A binder for this site on the DUF4494 domain-containing protein faces a mixed chemical problem. The surface offers a β-strand with backbone groups available for hydrogen bonding, and beside it a helix where an aromatic ring sits close to both acidic and basic side chains. A partner has to cover the greasy parts without leaving the polar ones stranded.

The target sequence is MIYCQVKARLDKVQEDGSLKQVSEVYLVETDCFGVAERTVQEYIAPTASGDFDIVAIARKNYAEVLRGQEDAAEKWFHCKLNLVTLDEKSGREKKSPFDLLVNADTAMDAHKRVDEHMKGSISDYIVEKVEETKILEVFAEK

The starting design, an 81-residue minibinder, is SAEEEFERFRDRMDRRAMDFVDEVGGGRLTIADLRIRRRGNEFSMVLEVEFEDEEDPELSRRTKEETEEMWREFEEYARRQ

Structure prediction before any mutation:
Amino acid sequence: MIYCQVKARLDKVQEDGSLKQVSEVYLVETDCFGVAERTVQEYIAPTASGDFDIVAIARKNYAEVLRGQEDAAEKWFHCKLNLVTLDEKSGREKKSPFDLLVNADTAMDAHKRVDEHMKGSISDYIVEKVEETKILEVFAEK
Amino acid sequence: SAEEEFERFRDRMDRRAMDFVDEVGGGRLTIADLRIRRRGNEFSMVLEVEFEDEEDPELSRRTKEETEEMWREFEEYARRQ
């Protein structure tokens, strides 16, 4: 399974009746770019007020996606971490980067969720970055 | 059916790109865009492969060769339809 980030361009009818193009970004856990495209098309189509198109599908290399639990949050944060281990040959610290996508309402909450997630880790870690993404929804392949 | 054949072709091309990035790229390549579409009798493909870090001339050459081969396979499929 991989993560596909799908960008859609939609025409939305404004209050004055005019059309405005907006972009929407989604993430799909799947093993196929075609499935990612179809998943987002099927999600958008019932509620689209005008035409829409999928304008990009990119592979993203998140190690894990931390989804909402009881009270799902509205935003998704890209968290960049480094695992810090000791290189036995050199005796120096080795940093191993990895990325998490975290459902949260604020960057502070996202960081807290990362810390909770990492509580069982036998390696030290550094949170290098917590950044809000434009992702609106994350889908899992059924 | 023609739709089923197209879906199988699209799935095969998706897998080819993913296999190349994983096996040859070694974590240094990603797929920035891959879309293969059928609109009636017209076919289109967008394929963009991107370096994660500093560009390697040998990896760049192999990537160019692979993308050109994928374009040739796509064109051959489209012509036969």

All structures and effects on binding described here come from computer modelling, with nothing measured. Each candidate is compared with the parent sequence, meaning the best design up to that point.

## Tryptophan at 31

Is there room for a large ring on the binder's strand? I31W replaces an isoleucine that rests against target F33 and forms a backbone hydrogen bond with target R59.

The candidate ranks far worse, and the model cannot place it reliably. Tryptophan may fit this spot less well than a compact, branched side chain.

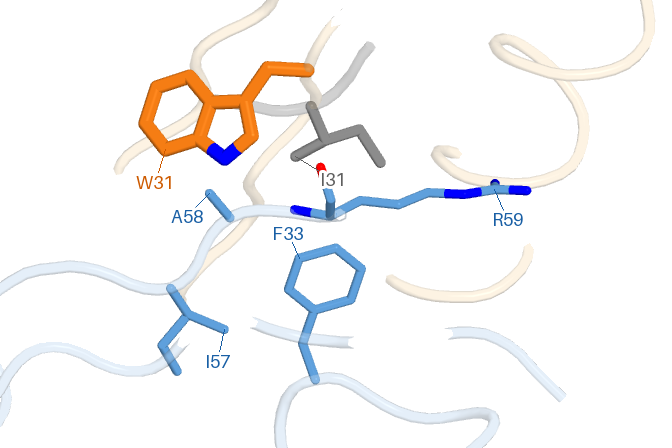
I31W laid onto the parent's pose near target F33, I57, A58 and R59, with the old side chain gray, the new one orange and target residues blue. Each close-up shows one of several predicted models, with close polar atoms joined by dashes; the text counts only contacts that most of the models share.

## Positions 37 and 52

What happens when two charged residues change together? In R37Y/E52K, the outgoing arginine forms salt bridges with target E37 and D53 and hydrogen-bonds to the backbone of target I54. The glutamate, in a binder loop, hydrogen-bonds to target N61.

Predicted binding is far weaker, with no dependable pose. Tyrosine cannot form those salt bridges, a plausible cost, but the lysine may share the blame.

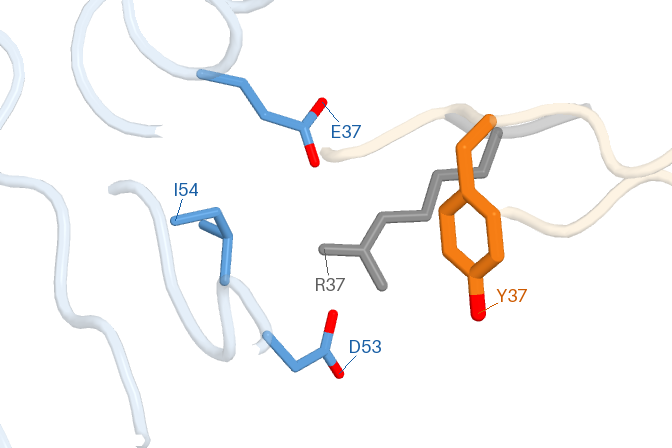
R37Y laid onto the parent's pose beside target E37, D53 and I54.

## Phenylalanine at 31

Would a smaller ring suit position 31? I31F puts phenylalanine in place of the binder isoleucine touching target F33.

This also ranks far worse, and its placement is uncertain. Aromatic rings often pair well, but a flat side chain may not fill the space as isoleucine does.

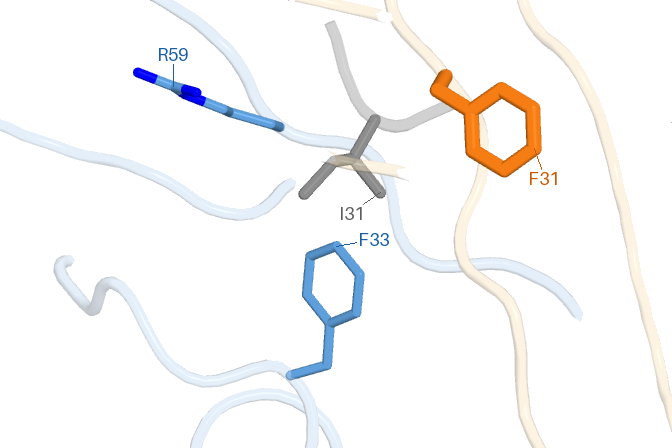
I31F with target F33 and R59.

## Proline at 7

Can the binder's first helix take a proline? E7P removes a glutamate that forms a salt bridge with target R38.

The candidate is predicted to bind far more weakly, and no convincing complex emerges. Proline gives up the charge and lacks the backbone NH that a helix uses, so either loss could matter.

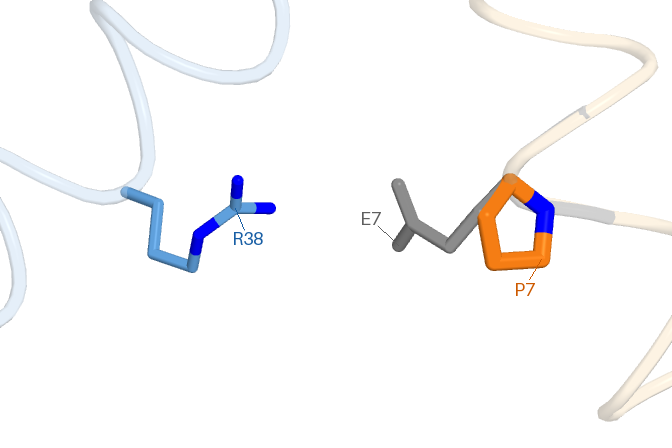
E7P laid onto the parent's pose next to target R38.

## Positions 31 and 34

Can bulk be shifted along the binder's strand? I31A/L34F shrinks one residue touching target F33 and enlarges another. Their backbones hydrogen-bond to target R59 and I57, respectively.

The pair ranks far worse, without a trustworthy pose. Alanine could leave a gap and phenylalanine could crowd its neighbours, though the effects cannot be separated.

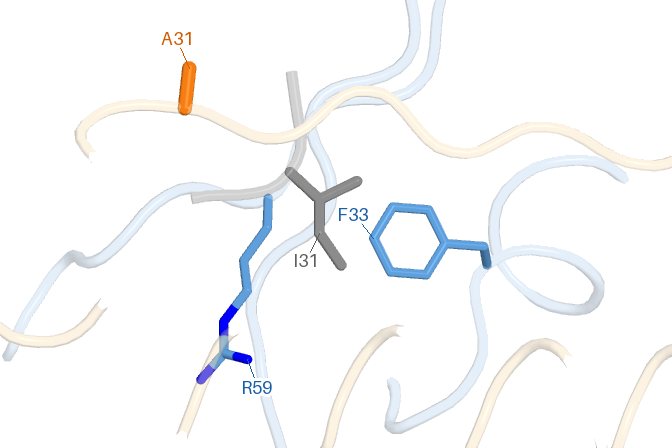
I31A laid onto the parent's pose near target F33 and R59.

## Positions 7 and 31

How do two conservative substitutions fare? E7Q/I31V neutralizes the binder's salt-bridge partner for target R38 and trims one carbon from the isoleucine against target F33.

Modest as they look, together they rank far worse and leave the binding mode unresolved. A lost charge pair, looser packing or both may be responsible.

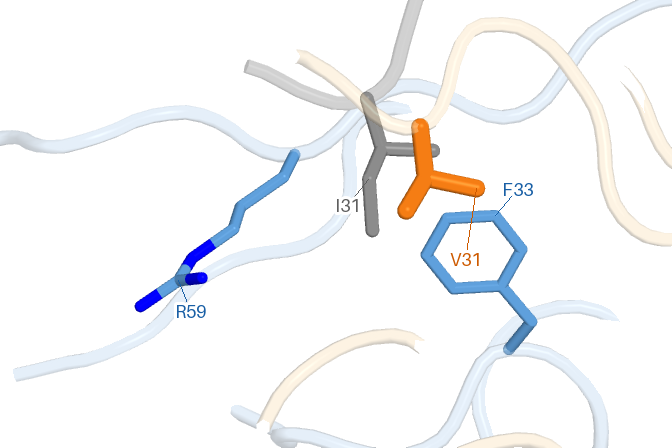
I31V with target F33 and R59.

## Glutamate at 10

Which charge suits position 10, in the binder's first helix? R10E reverses an arginine that lies against target G34 and pairs with target E37, but also sits near the positive target R38.

The reversal is predicted to bind far more weakly, and the model finds no firm placement. Repulsion from target E37 probably outweighs any attraction to R38.

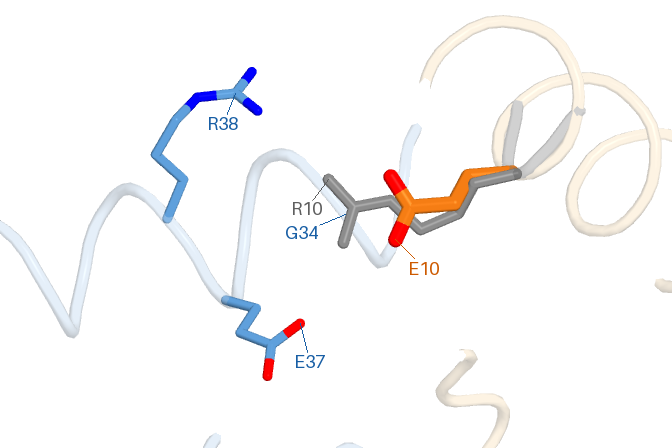
R10E laid onto the parent's pose by target G34, E37 and R38.

## Methionine at 31

Could a flexible chain adapt to target F33? I31M exchanges the binder's isoleucine there for an unbranched hydrophobic residue.

It ranks far worse, again with no reliable pose. Larger, smaller and more flexible replacements have all fared poorly, the smaller ones only in pairs, which suggests that isoleucine's particular shape matters. The starting interface may also simply be easy to upset.

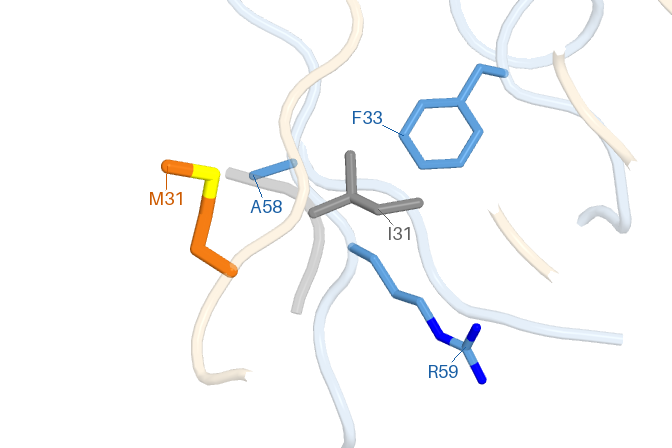
I31M with target F33, A58 and R59.

## Glutamate at 64

Does a charge away from the interface matter? K64E changes a lysine in the binder's second helix that has no persistent contact with the target.

The candidate ranks far better and becomes the parent sequence. The glutamate makes no lasting contact either, so the interface offers no direct explanation. An effect on the binder's own fold or overall charge is possible.

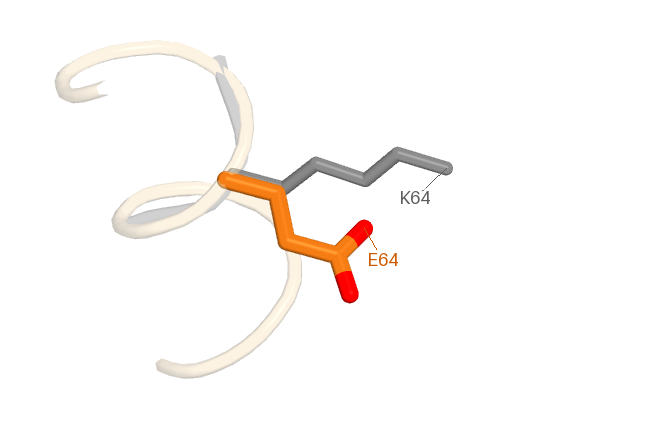
K64E, with no target residue near enough to be drawn.

## Lysine at 39

Are the two basic residues interchangeable at position 39 of the binder's strand? R39K replaces an arginine that only grazes target D53.

The ranking is essentially unchanged, and the parent sequence stays. Lysine keeps the charge but makes no sustained contact, so the arginine's light touch probably contributes little.

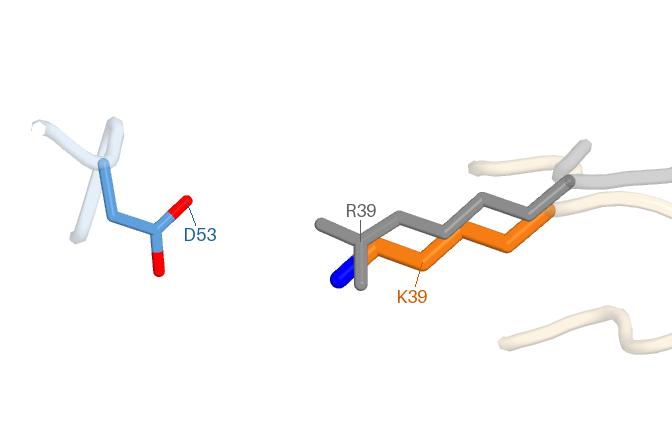
R39K near target D53.

## Positions 30 and 71

What comes of changing a strand residue and a helix residue at once? In T30N/W71R, the binder's threonine hydrogen-bonds to the backbone of target R59, while the tryptophan, in the second helix, has no regular target contact.

This candidate is predicted to bind more tightly, and both substitutions are carried forward. N30 keeps the hydrogen bond, R71 stays clear of the target, and binder R35 now also lies against target I54. The strand may be seated more closely, but neither substitution can be credited alone.

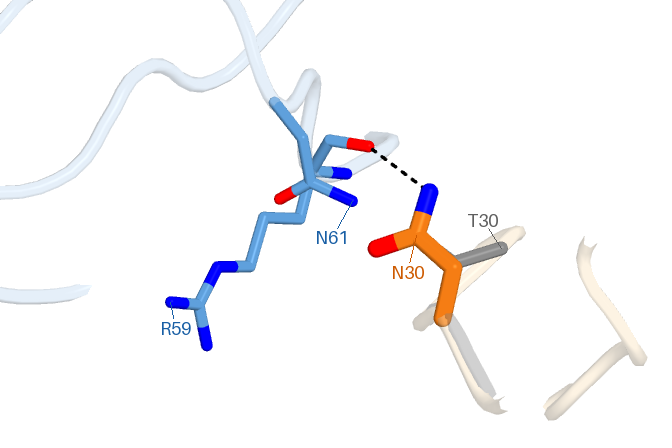
T30N with target R59 and N61.

## Glutamate at 33

How much does one extra methylene matter? D33E lengthens a binder strand residue that touches target A56 and hydrogen-bonds to the backbone of target I57.

The substitution ranks far worse. Glutamate keeps both interactions and adds nonpolar contact with target I57, while binder R35 loses its contact with target I54. The longer chain may nudge the strand out of position, although such small shifts hardly explain so large a drop.

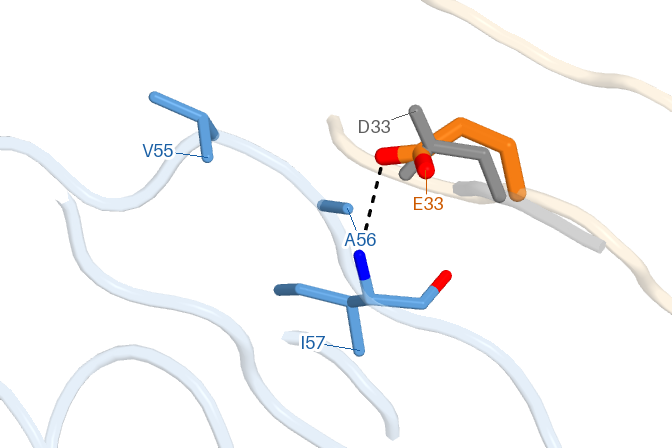
D33E with target V55, A56 and I57.

## Positions 14 and 34

Can the residues around target F33 take very different chemistry? D14P/L34K replaces a binder helix aspartate that touches target C32 and F33 and hydrogen-bonds to the backbone of F33 and G34. It also replaces the binder leucine that meets that ring and pairs with the backbone of target I57.

Predicted binding falls steeply, and the pose becomes uncertain. Proline would remove the aspartate's hydrogen bonds and strain the helix, while lysine would bring charge into a greasy patch. Either might be enough.

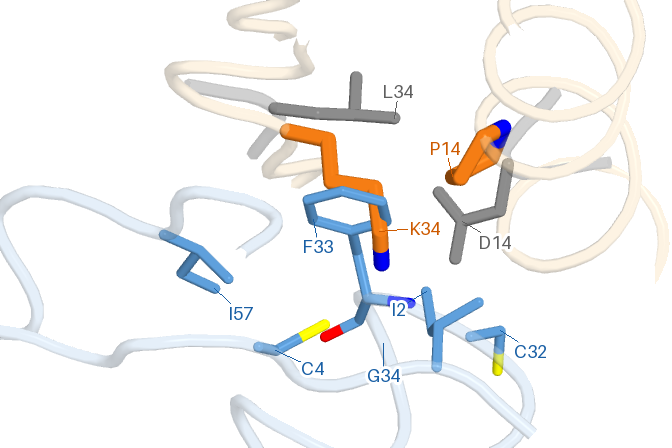
D14P/L34K laid onto the parent's pose among target I2, C4, C32, F33, G34 and I57.

## Position 39 in a new background

Does R39K behave differently now that the parent sequence carries T30N/W71R? Here the binder's arginine has no stable target contact.

The two rank about level, and the substitution is not kept. Lysine makes no stable contact either. Binder R35 loses its touch on target I54, which suggests that this contact alone counts for little.

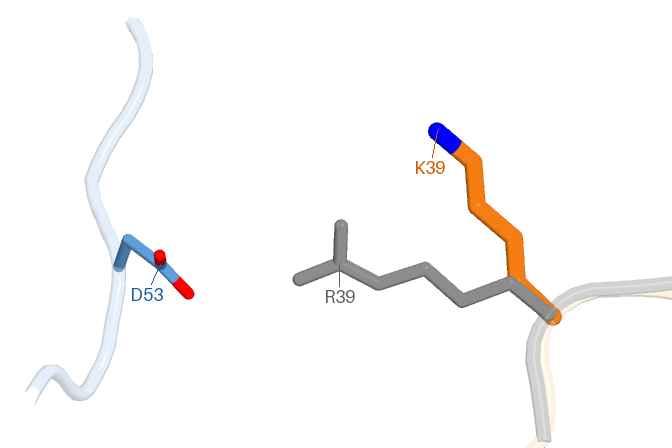
R39K in the newer parent, near target D53.

## Positions 18 and 30

What if one contact residue grows and another loses its side chain? M18Y/N30G changes the binder helix methionine lying against target I2 and F33, plus the asparagine bonded to the backbone of target R59.

The candidate ranks far worse and cannot be positioned with confidence. Tyrosine may be too rigid for the methionine's niche, or glycine may loosen the strand.

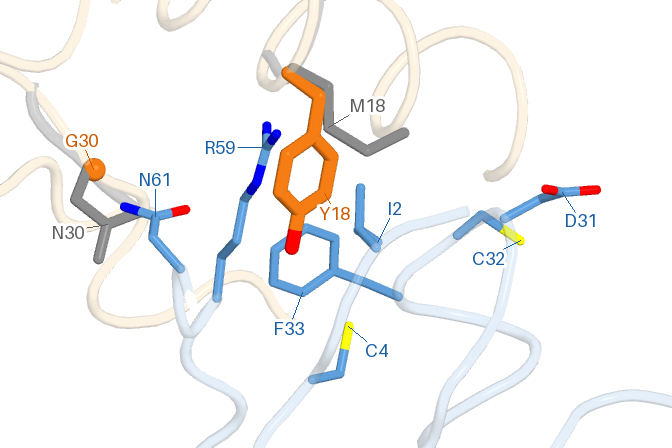
M18Y/N30G laid onto the parent's pose among target I2, C4, D31, C32, F33, R59 and N61.

## Positions 30 and 34

Can polar and nonpolar residues trade places on the binder's strand? N30L/L34Q replaces the asparagine bonded to target R59 and the leucine that meets target F33 and I57.

The swap is predicted to bind far more weakly. L30 loses the hydrogen bond and merely brushes target N61, while Q34 keeps the leucine's contacts. Binder M18 gains contact with target D31, but binder R10 leaves target G34, and binder D14 loses target C32 and its bond to the F33 backbone. The strand changes seem to shift the helix, though which one does so is unclear.

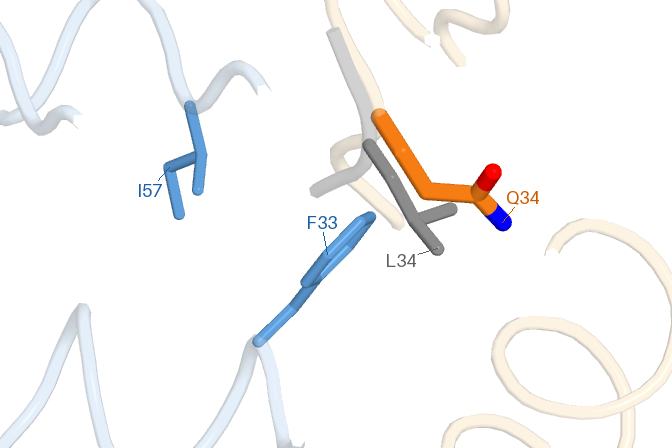
L34Q with target F33 and I57.

## Valine at 63

What does swapping a hydroxyl for a methyl do in the binder's second helix? T63V changes a threonine with no consistent target contact.

It ranks better and is kept. Valine does not engage the target either, but binder N30 gains a further hydrogen bond to target R59. Better packing within the binder could be responsible, though the contacts do not establish this.

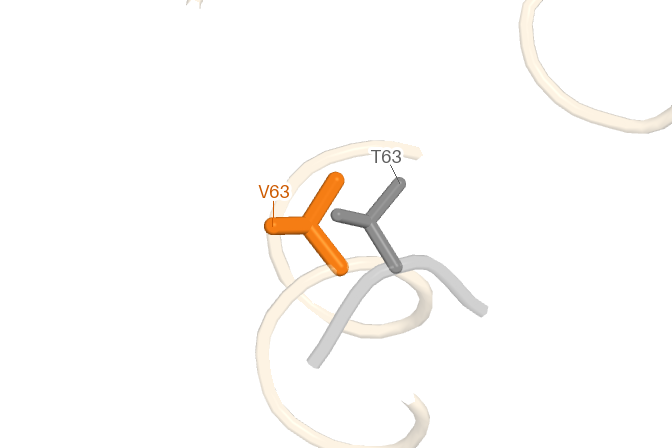
T63V, with no target residue near enough to be drawn.

## What this target wants

The best design carries T30N/T63V/K64E/W71R and ranks far better than the start, with a confidently predicted interface. Its sequence is SAEEEFERFRDRMDRRAMDFVDEVGGGRLNIADLRIRRRGNEFSMVLEVEFEDEEDPELSRRVEEETEEMRREFEEYARRQ

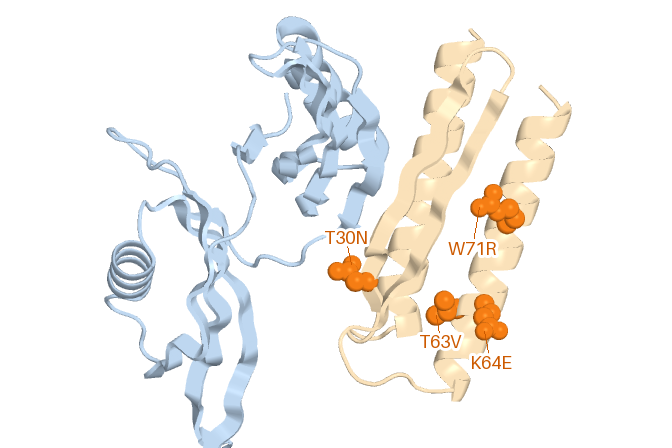
The final complex, with the target pale blue, the binder pale orange and side chains that differ from the start as orange spheres.

The predictions favor a binder strand paired with the target's own, with binder I31 and L34 bonding to the backbone of target R59 and I57, and binder R35 lying along target I54 to I57. Those same I31 and L34, with M18 from the helix, give target F33 a nonaromatic, hydrophobic cover.

Around that core, the models favor specific polar partners. Binder D14 bonds to the backbone of target F33 and G34, position 30 needs a small hydrogen-bonding side chain facing target R59, and position 33 prefers aspartate to glutamate. Binder R10 and R37 pair with target E37, R37 also with target D53, and binder D22 with target R59. Binder R39 reaches target D53 in the final model, although lysine did about as well earlier. The starting contacts of binder E7 and E52 are absent from that model.

The predictions argue against reshaping position 31, making position 10 acidic or putting proline in the first helix, and every candidate that altered the cover around target F33 ranked far worse. They favor preserving these contacts and exploring the binder's second helix, where substitutions improved the ranking without any steady contact with the target.